# Designing a minibinder against a hydrolase

Target hydrolase: MVDDENTRFGLPRGATGFYRPKEGPLPETDLRTFRGALYAAARAAGGTVGQVESQAYPRTFHTASVVDATGERIILCHAYHPWIAFAQERRDWYSEEFVAPPPWADTFTHAGFVVLDPQRLTTPLSDLDTSVLTQGEWRQIRFYGIASLGGVIFNAWD

Starting minibinder: MDPIEMEFLKKFREVAKAFDKLLRLAREAKSPEDKEAVRRLLREEFAAFLRAYDEIMAQAEDPEVRARIERKYLRVVREHNRIMAKYFGEEDAQ

Predicted complex (target, then binder):
């Protein structure tokens, strides 16, 4: 997904975690690579890695944290695309509450991930190319009141 | 979708919105008075949700519908307990 003033951002296949059976299962983000980047981030932060929770239904993401002198920062790693976001708290029904990447977030970029900041994550759905979304996905979007990119890609729709 | 499940999902959405608001207020509370007010509102919202859940489950007959409702119910219980523990020092009542 590339930001271009002349084109809308397009949601790729699997952005919501949904796939049609005929298309086959989604390729999974390499959890080993994520863990490696996570430990590098902890070293850069002068802190430690907290609990790592692998993706599980109905979430689209893995959850981890780094604890440093300033506190705990929650890291979301999309299970199907190399997207990283930062949140204030672990949540079972994640909302659109994202926080600015900390200075050590570059460790994820160096590992090949795309770090999404709150400005990008709050991009309204109306500004996105959503042509990939099915009727079922739109029912979930309407039900949960999802308004932006972050809520669509980091979701826990049951 | 089953009508009883739709009724539950309405209650689930309502409590989720309430918890999001109360969580923000809990983060921002500066005085013991403000913290206690948030704590009471959180408990009140949770109690109302539990009553709605009980009424709904008394009417739900389809095992698959009941299972889906219970999974979402448990998510609300966990979120309530997490907020209470983190911001008000209360352990999960088990």
């Amino acid at each position: 997904m590339v930001d271009d003033e002349n084109t809308r951002f397009g949601l790729p296949r699997g952005a919501t975690g949904f796939y049609r059976p005929k298309e086959g299962p989604l390729p999974e983000t390499d959890l080993r690579t994520f863990r490696g980047a996570l430990y590098a981030a902890a070293r850069a932060a002068g802190g430690t890695v907290g609990q790592v929770e692998s993706q599980a239904y109905p979430r689209t993401f893995h959850t981890a944290s780094v604890v440093d002198a300033t506190g705990e920062r929650i890291i979301l790693c999309h299970a199907y695309h190399p997207w990283i976001a930062f949140a204030q708290e672990r949540r079972d029904w994640y909302s659109e509450e994202f926080v600015a990447p900390p200075p050590w977030a570059d460790t994820f970029t160096h590992a090949g991930f795309v770090v999404l900041d709150p400005q990008r994550l709050t991009t309204p759905l109306s500004d996105l190319d959503t042509s990939v979304l099915t009727q079922g996905e739109w029912r979930q979007i309407r039900f949960y009141g999802i308004a932006s990119l972050g809520g669509v890609i980091f979701n826990a729709w049951d | 979708m089953d009508p009883i499940e739709m009724e539950f999902l309405k209650k689930f959405r309502e409590v989720a919105k309430a918890f999001d608001k109360l969580l923000r207020l809990a983060r921002e509370a500066k005085s013991p008075e403000d913290k206690e007010a948030v704590r009471r509102l959180l408990r009140e919202e949770f109690a109302a949700f539990l009553r709605a859940y009980d009424e709904i489950m008394a009417q739900a007959e389809d095992p698959e519908v009941r299972a889906r409702i219970e999974r979402k119910y448990l998510r609300v219980v966990r979120e309530h307990n997490r907020i209470m523990a983190k911001y008000f020092g209360e352990e999960d009542a088990q």

All structures and changes in binding described here come from computer prediction, not from laboratory measurement.

## The rim of the interface

What happens with tyrosine in place of Arg78, a residue on the binder's third helix that forms a salt bridge with the target's Asp92? The variant ranks far lower than the starting design and cannot be reliably placed on the target. A bulky ring may fit poorly beside this loop, though the lost charge could also matter.

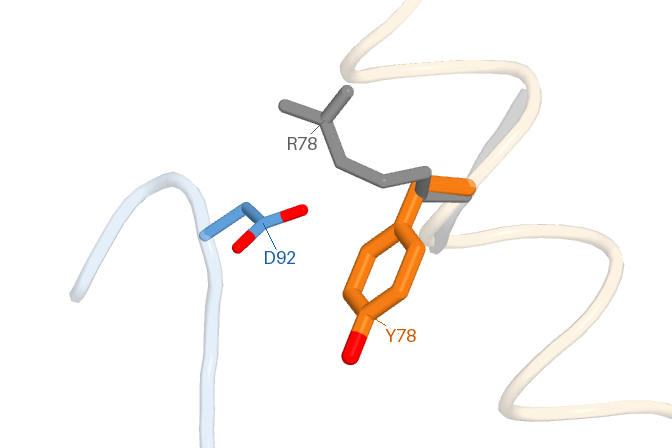
Tyrosine in place of Arg78 near Asp92, overlaid on the earlier pose, with the old side chain gray, the new one orange and target residues blue. Dashes in these pictures mark polar contacts in a single prediction; the description keeps to bonds found in a majority of the models.

How does the binder fare with phenylalanine in place of Met6, a first-helix residue with no consistent target contact? Predicted affinity is essentially unchanged, and the mutation is set aside. The ring rests against the target's Phe143, but binder Glu79 stops packing on target Arg91, which may offset the gain.

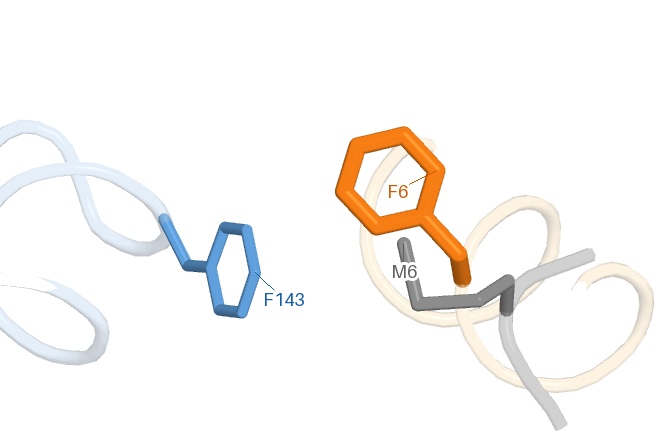
Phenylalanine in place of Met6, beside the target's Phe143.

What about methionine in place of Arg24, which sits on the first helix and only grazes the target's Glu97? The mutation is predicted to be tolerated but brings no advantage, so it is not kept. Methionine finds no lasting partner, and binder Lys72 no longer packs on target Asp158. Position 24 seems to contribute little.

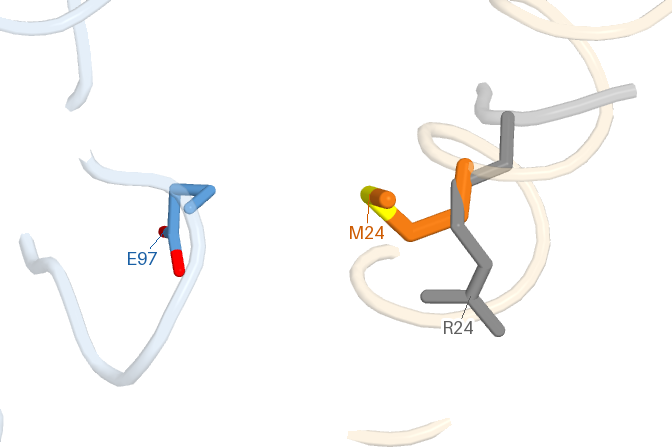
Methionine in place of Arg24, near the target's Glu97.

## The Glu89 loop and Phe143

What comes of three mutations on the third helix: lysine in place of Arg78, methionine in place of Glu79 and leucine in place of Lys86? Arg78 pairs with the target's Asp92, Glu79 forms a salt bridge with Arg91 and packs against it and Trp93, and Lys86 brushes Glu89. Predicted affinity falls sharply, and no dependable pose emerges. Removing the charge opposite Arg91 is a plausible cause, but the three effects cannot be separated.

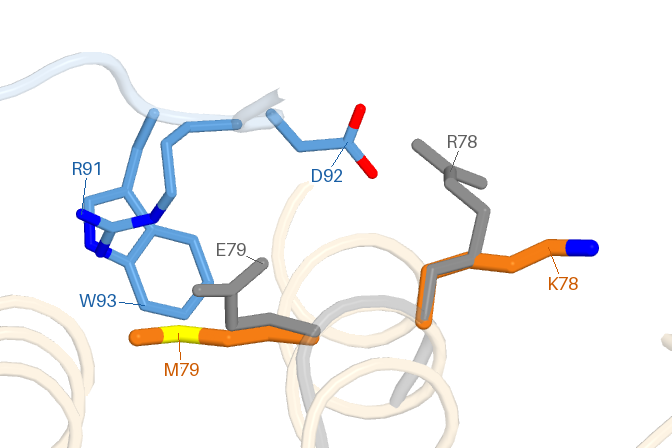
Methionine in place of Glu79 and lysine in place of Arg78, overlaid on the earlier pose near the target's Arg91, Asp92 and Trp93.

How does a variant do with tyrosine in place of Phe19, lysine in place of Arg27 and valine in place of Lys86? On the first helix, Phe19 has no regular target contact, while Arg27 packs on the target's Glu89 and forms a salt bridge with it. Lys86 only skims that glutamate. The combination is predicted to destabilize the complex greatly, leaving its arrangement uncertain. Lysine may not reproduce arginine's reach, although either of the other mutations could be responsible.

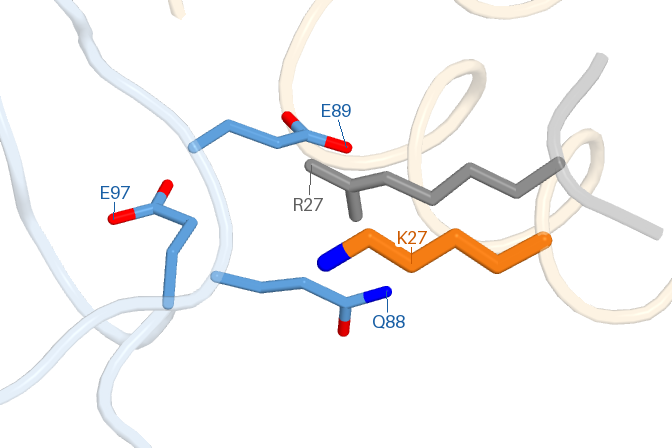
Lysine in place of Arg27, near the target's Gln88, Glu89 and Glu97.

What does phenylalanine in place of Arg27, the partner of the target's Glu89, do alone? Predicted binding is reduced, and the binder's position becomes doubtful. An uncharged ring cannot form a salt bridge, so it probably suits this acidic patch poorly.

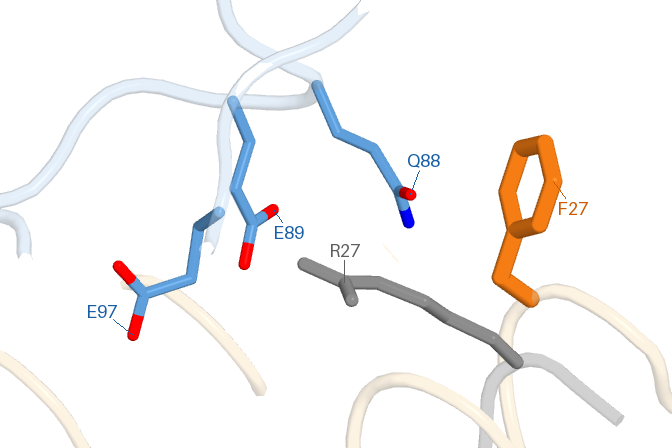
Phenylalanine in place of Arg27, near the target's Gln88, Glu89 and Glu97.

What is the effect of histidine in place of Leu9, which lies on the first helix against the target's Phe143? This variant ranks lower, with no trustworthy pose. A stiff, polar ring may settle against Phe143 less easily than an aliphatic chain does.

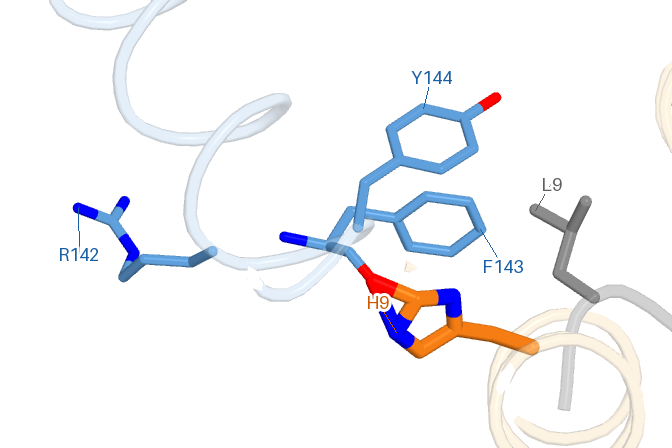
Histidine in place of Leu9, near the target's Arg142, Phe143 and Tyr144.

What follows from lysine in place of Tyr87, a third-helix residue that packs on the target's Glu89 and hydrogen-bonds to it? The mutation is predicted to be severely damaging, and the binder has no convincing placement. Although lysine complements the glutamate's charge, the site may depend on tyrosine's flat ring and precisely held hydroxyl. The starting sequence remains the best design so far.

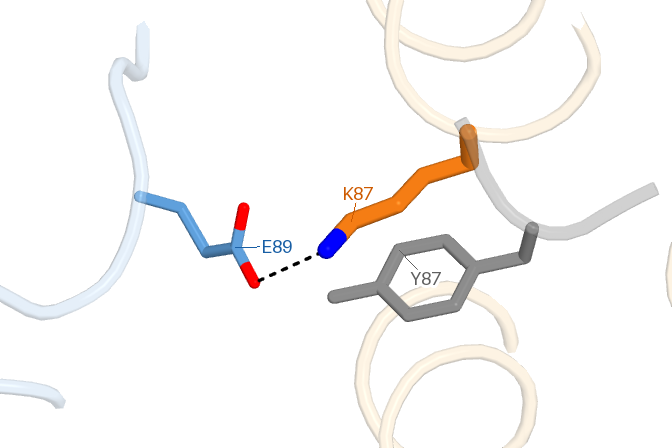
Lysine in place of Tyr87, near the target's Glu89.

## Around Phe143 and Asp158

What happens with isoleucine in place of Lys10, arginine in place of Lys72 and alanine in place of Arg78? Lys10, on the first helix, has no stable target contact. On the third, Lys72 packs against the target's Asp158 in a salt bridge, and Arg78 pairs with Asp92. Predicted affinity rises greatly, making this the best design so far, and all three mutations carry forward.

Ile10 packs on the target's Phe143, Arg72 preserves the contacts with Asp158, and binder Arg13 now also lies against target Tyr144. Added hydrophobic contact may help, but no single mutation can be credited. Ala78 has no steady partner, so the old salt bridge is dispensable here, which suggests that tyrosine's trouble at this position was its bulk.

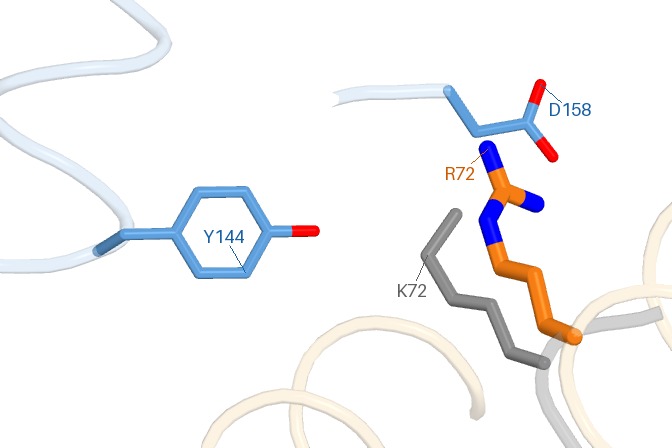
Arginine in place of Lys72, near the target's Tyr144 and Asp158.

How does phenylalanine in place of Met6 fare in this new background, where the methionine lightly touches the target's Phe143? This time it is predicted to stabilize the complex, and it joins the best design so far. Phe6 packs on Phe143, while binder Ile10 loses that contact and binder Arg27 loses one with target Gln88. Ring-to-ring packing probably helps, though the contacts do not fully explain why it pays off only now.

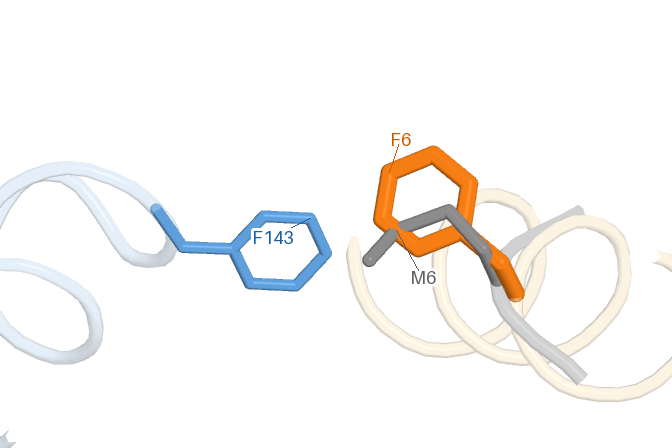
Phenylalanine in place of Met6 in the updated binder, beside the target's Phe143.

## The salt bridges

What about phenylalanine in place of Arg75? This third-helix arginine forms salt bridges with the target's Asp92 and Asp158, hydrogen-bonds to the backbone of Ala156 and packs on Pro58 and Asp92. The variant ranks far lower and yields no reliable pose. A nonpolar ring can make none of those polar bonds, which likely explains the drop.

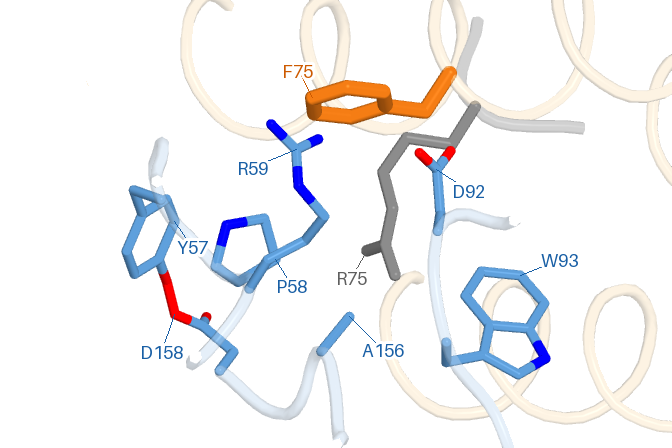
Phenylalanine in place of Arg75, among target residues including Pro58, Asp92, Ala156 and Asp158.

What results from asparagine in place of Arg27, which still packs and pairs with the target's Glu89? Predicted binding is greatly reduced, and the pose is uncertain. Asparagine is polar but short and neutral. Together with the other variants at this position, that suggests a need for arginine's length and charged tip.

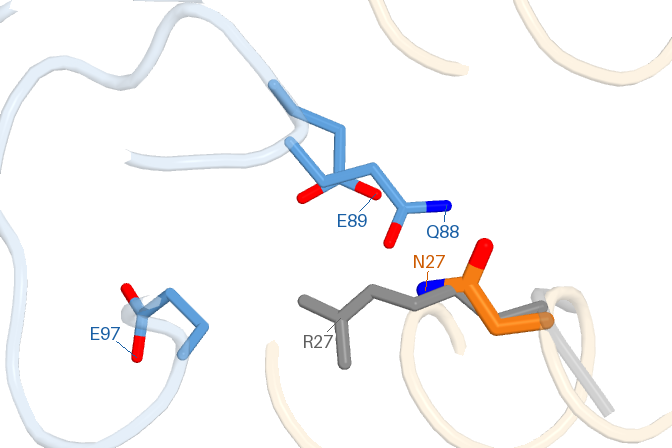
Asparagine in place of Arg27, overlaid on the earlier pose near the target's Gln88, Glu89 and Glu97.

How does the complex respond to tyrosine in place of Arg72, which lies against the target's Asp158 in a salt bridge? The mutation is predicted to be highly damaging, with no clear binding arrangement. Both lysine and arginine pair with this aspartate, so positive charge is probably what the position needs.

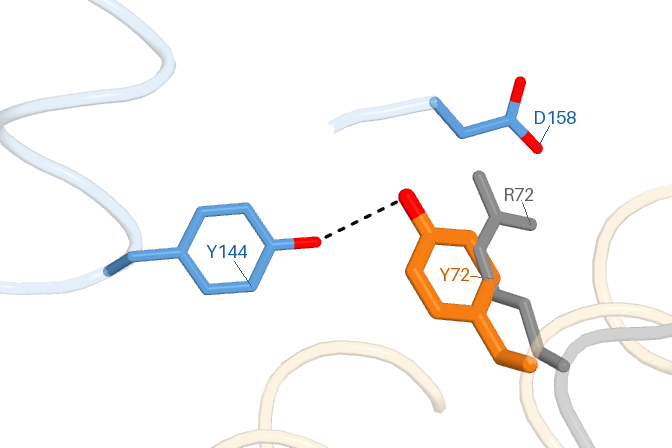
Tyrosine in place of Arg72, near the target's Tyr144 and Asp158.

What does aspartate in place of Glu79, the packing and salt-bridge partner of the target's Arg91, do? Predicted affinity falls steeply, and the binder cannot be placed with confidence. The charge is the same, but a chain one carbon shorter may not reach Arg91 properly. None of these four salt-bridge mutations is kept.

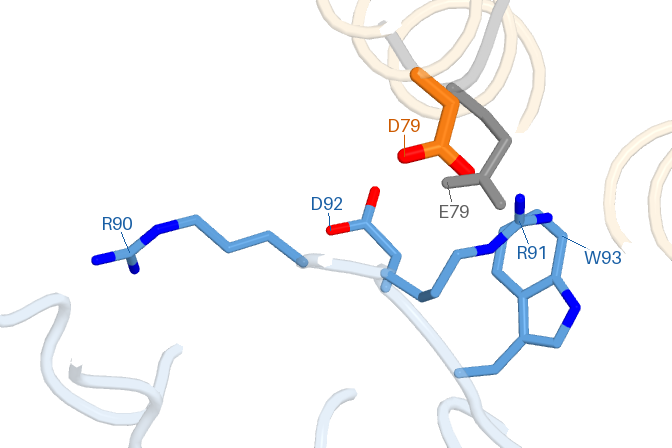
Aspartate in place of Glu79, near the target's Arg90, Arg91, Asp92 and Trp93.

## The target helix from Gln140 to Tyr144

What happens with lysine in place of Leu9, which rests on the target's Phe143? Predicted binding is improved, and the mutation is kept. Lys9 packs on both Phe143 and Tyr144 and hydrogen-bonds to Gln140, while binder Ile10 regains its contact with Phe143. Unlike histidine, tested in an earlier background, lysine has a long, flexible stem that can apparently lie along the rings while its amine reaches a polar partner.

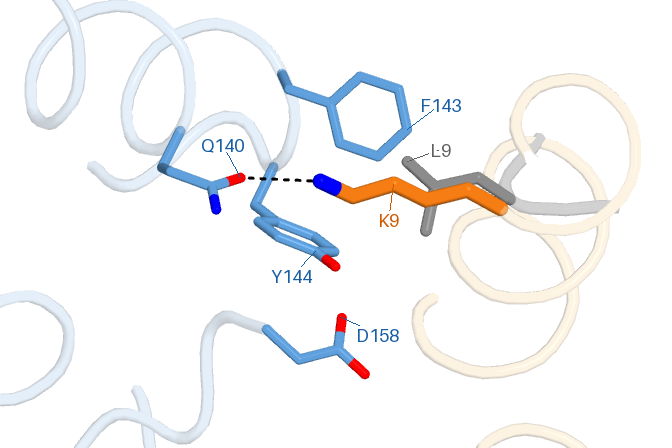
Lysine in place of Leu9, near the target's Gln140, Phe143, Tyr144 and Asp158.

## What the target wants

The best design overall has phenylalanine in place of Met6, lysine in place of Leu9, isoleucine in place of Lys10, arginine in place of Lys72 and alanine in place of Arg78. It ranks far higher than the start, and its interface is predicted with confidence.

Its sequence is: MDPIEFEFKIKFREVAKAFDKLLRLAREAKSPEDKEAVRRLLREEFAAFLRAYDEIMAQAEDPEVRARIERRYLRVVAEHNRIMAKYFGEEDAQ

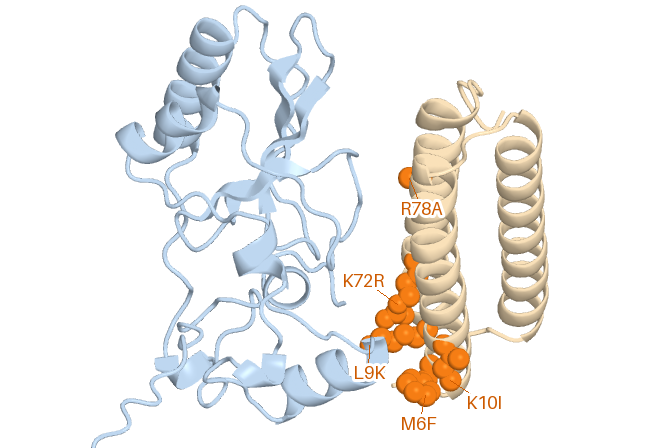
The whole final complex, with the target pale blue, the binder pale orange and side chains that differ from the start as orange spheres.

The predictions favor covering the target's Phe143 and Tyr144 with rings and aliphatic chains, supplied by binder Phe6, Lys9, Ile10, Phe12 and Arg13. Position 9 does best with a flexible chain whose polar tip reaches the target's Gln140.

Along the target's loops, they favor long side chains of complementary charge: binder Arg27 for Glu89 and Glu97, Arg72 for Asp158, Arg75 for Asp92 and Asp158, and Glu79 for Arg91. Binder Tyr87 is also worth keeping against Glu89. Binder Ala16, Asp20 and Leu23 contact the stretch from Glu89 to Trp93 too, but are never varied.

The predictions argue against aromatic rings at binder positions 27, 72, 75 and 78, shorter side chains at 27 and 79, histidine at 9 and lysine at 87. Matching a target charge appears to help only when the side chain also has the right length and shape.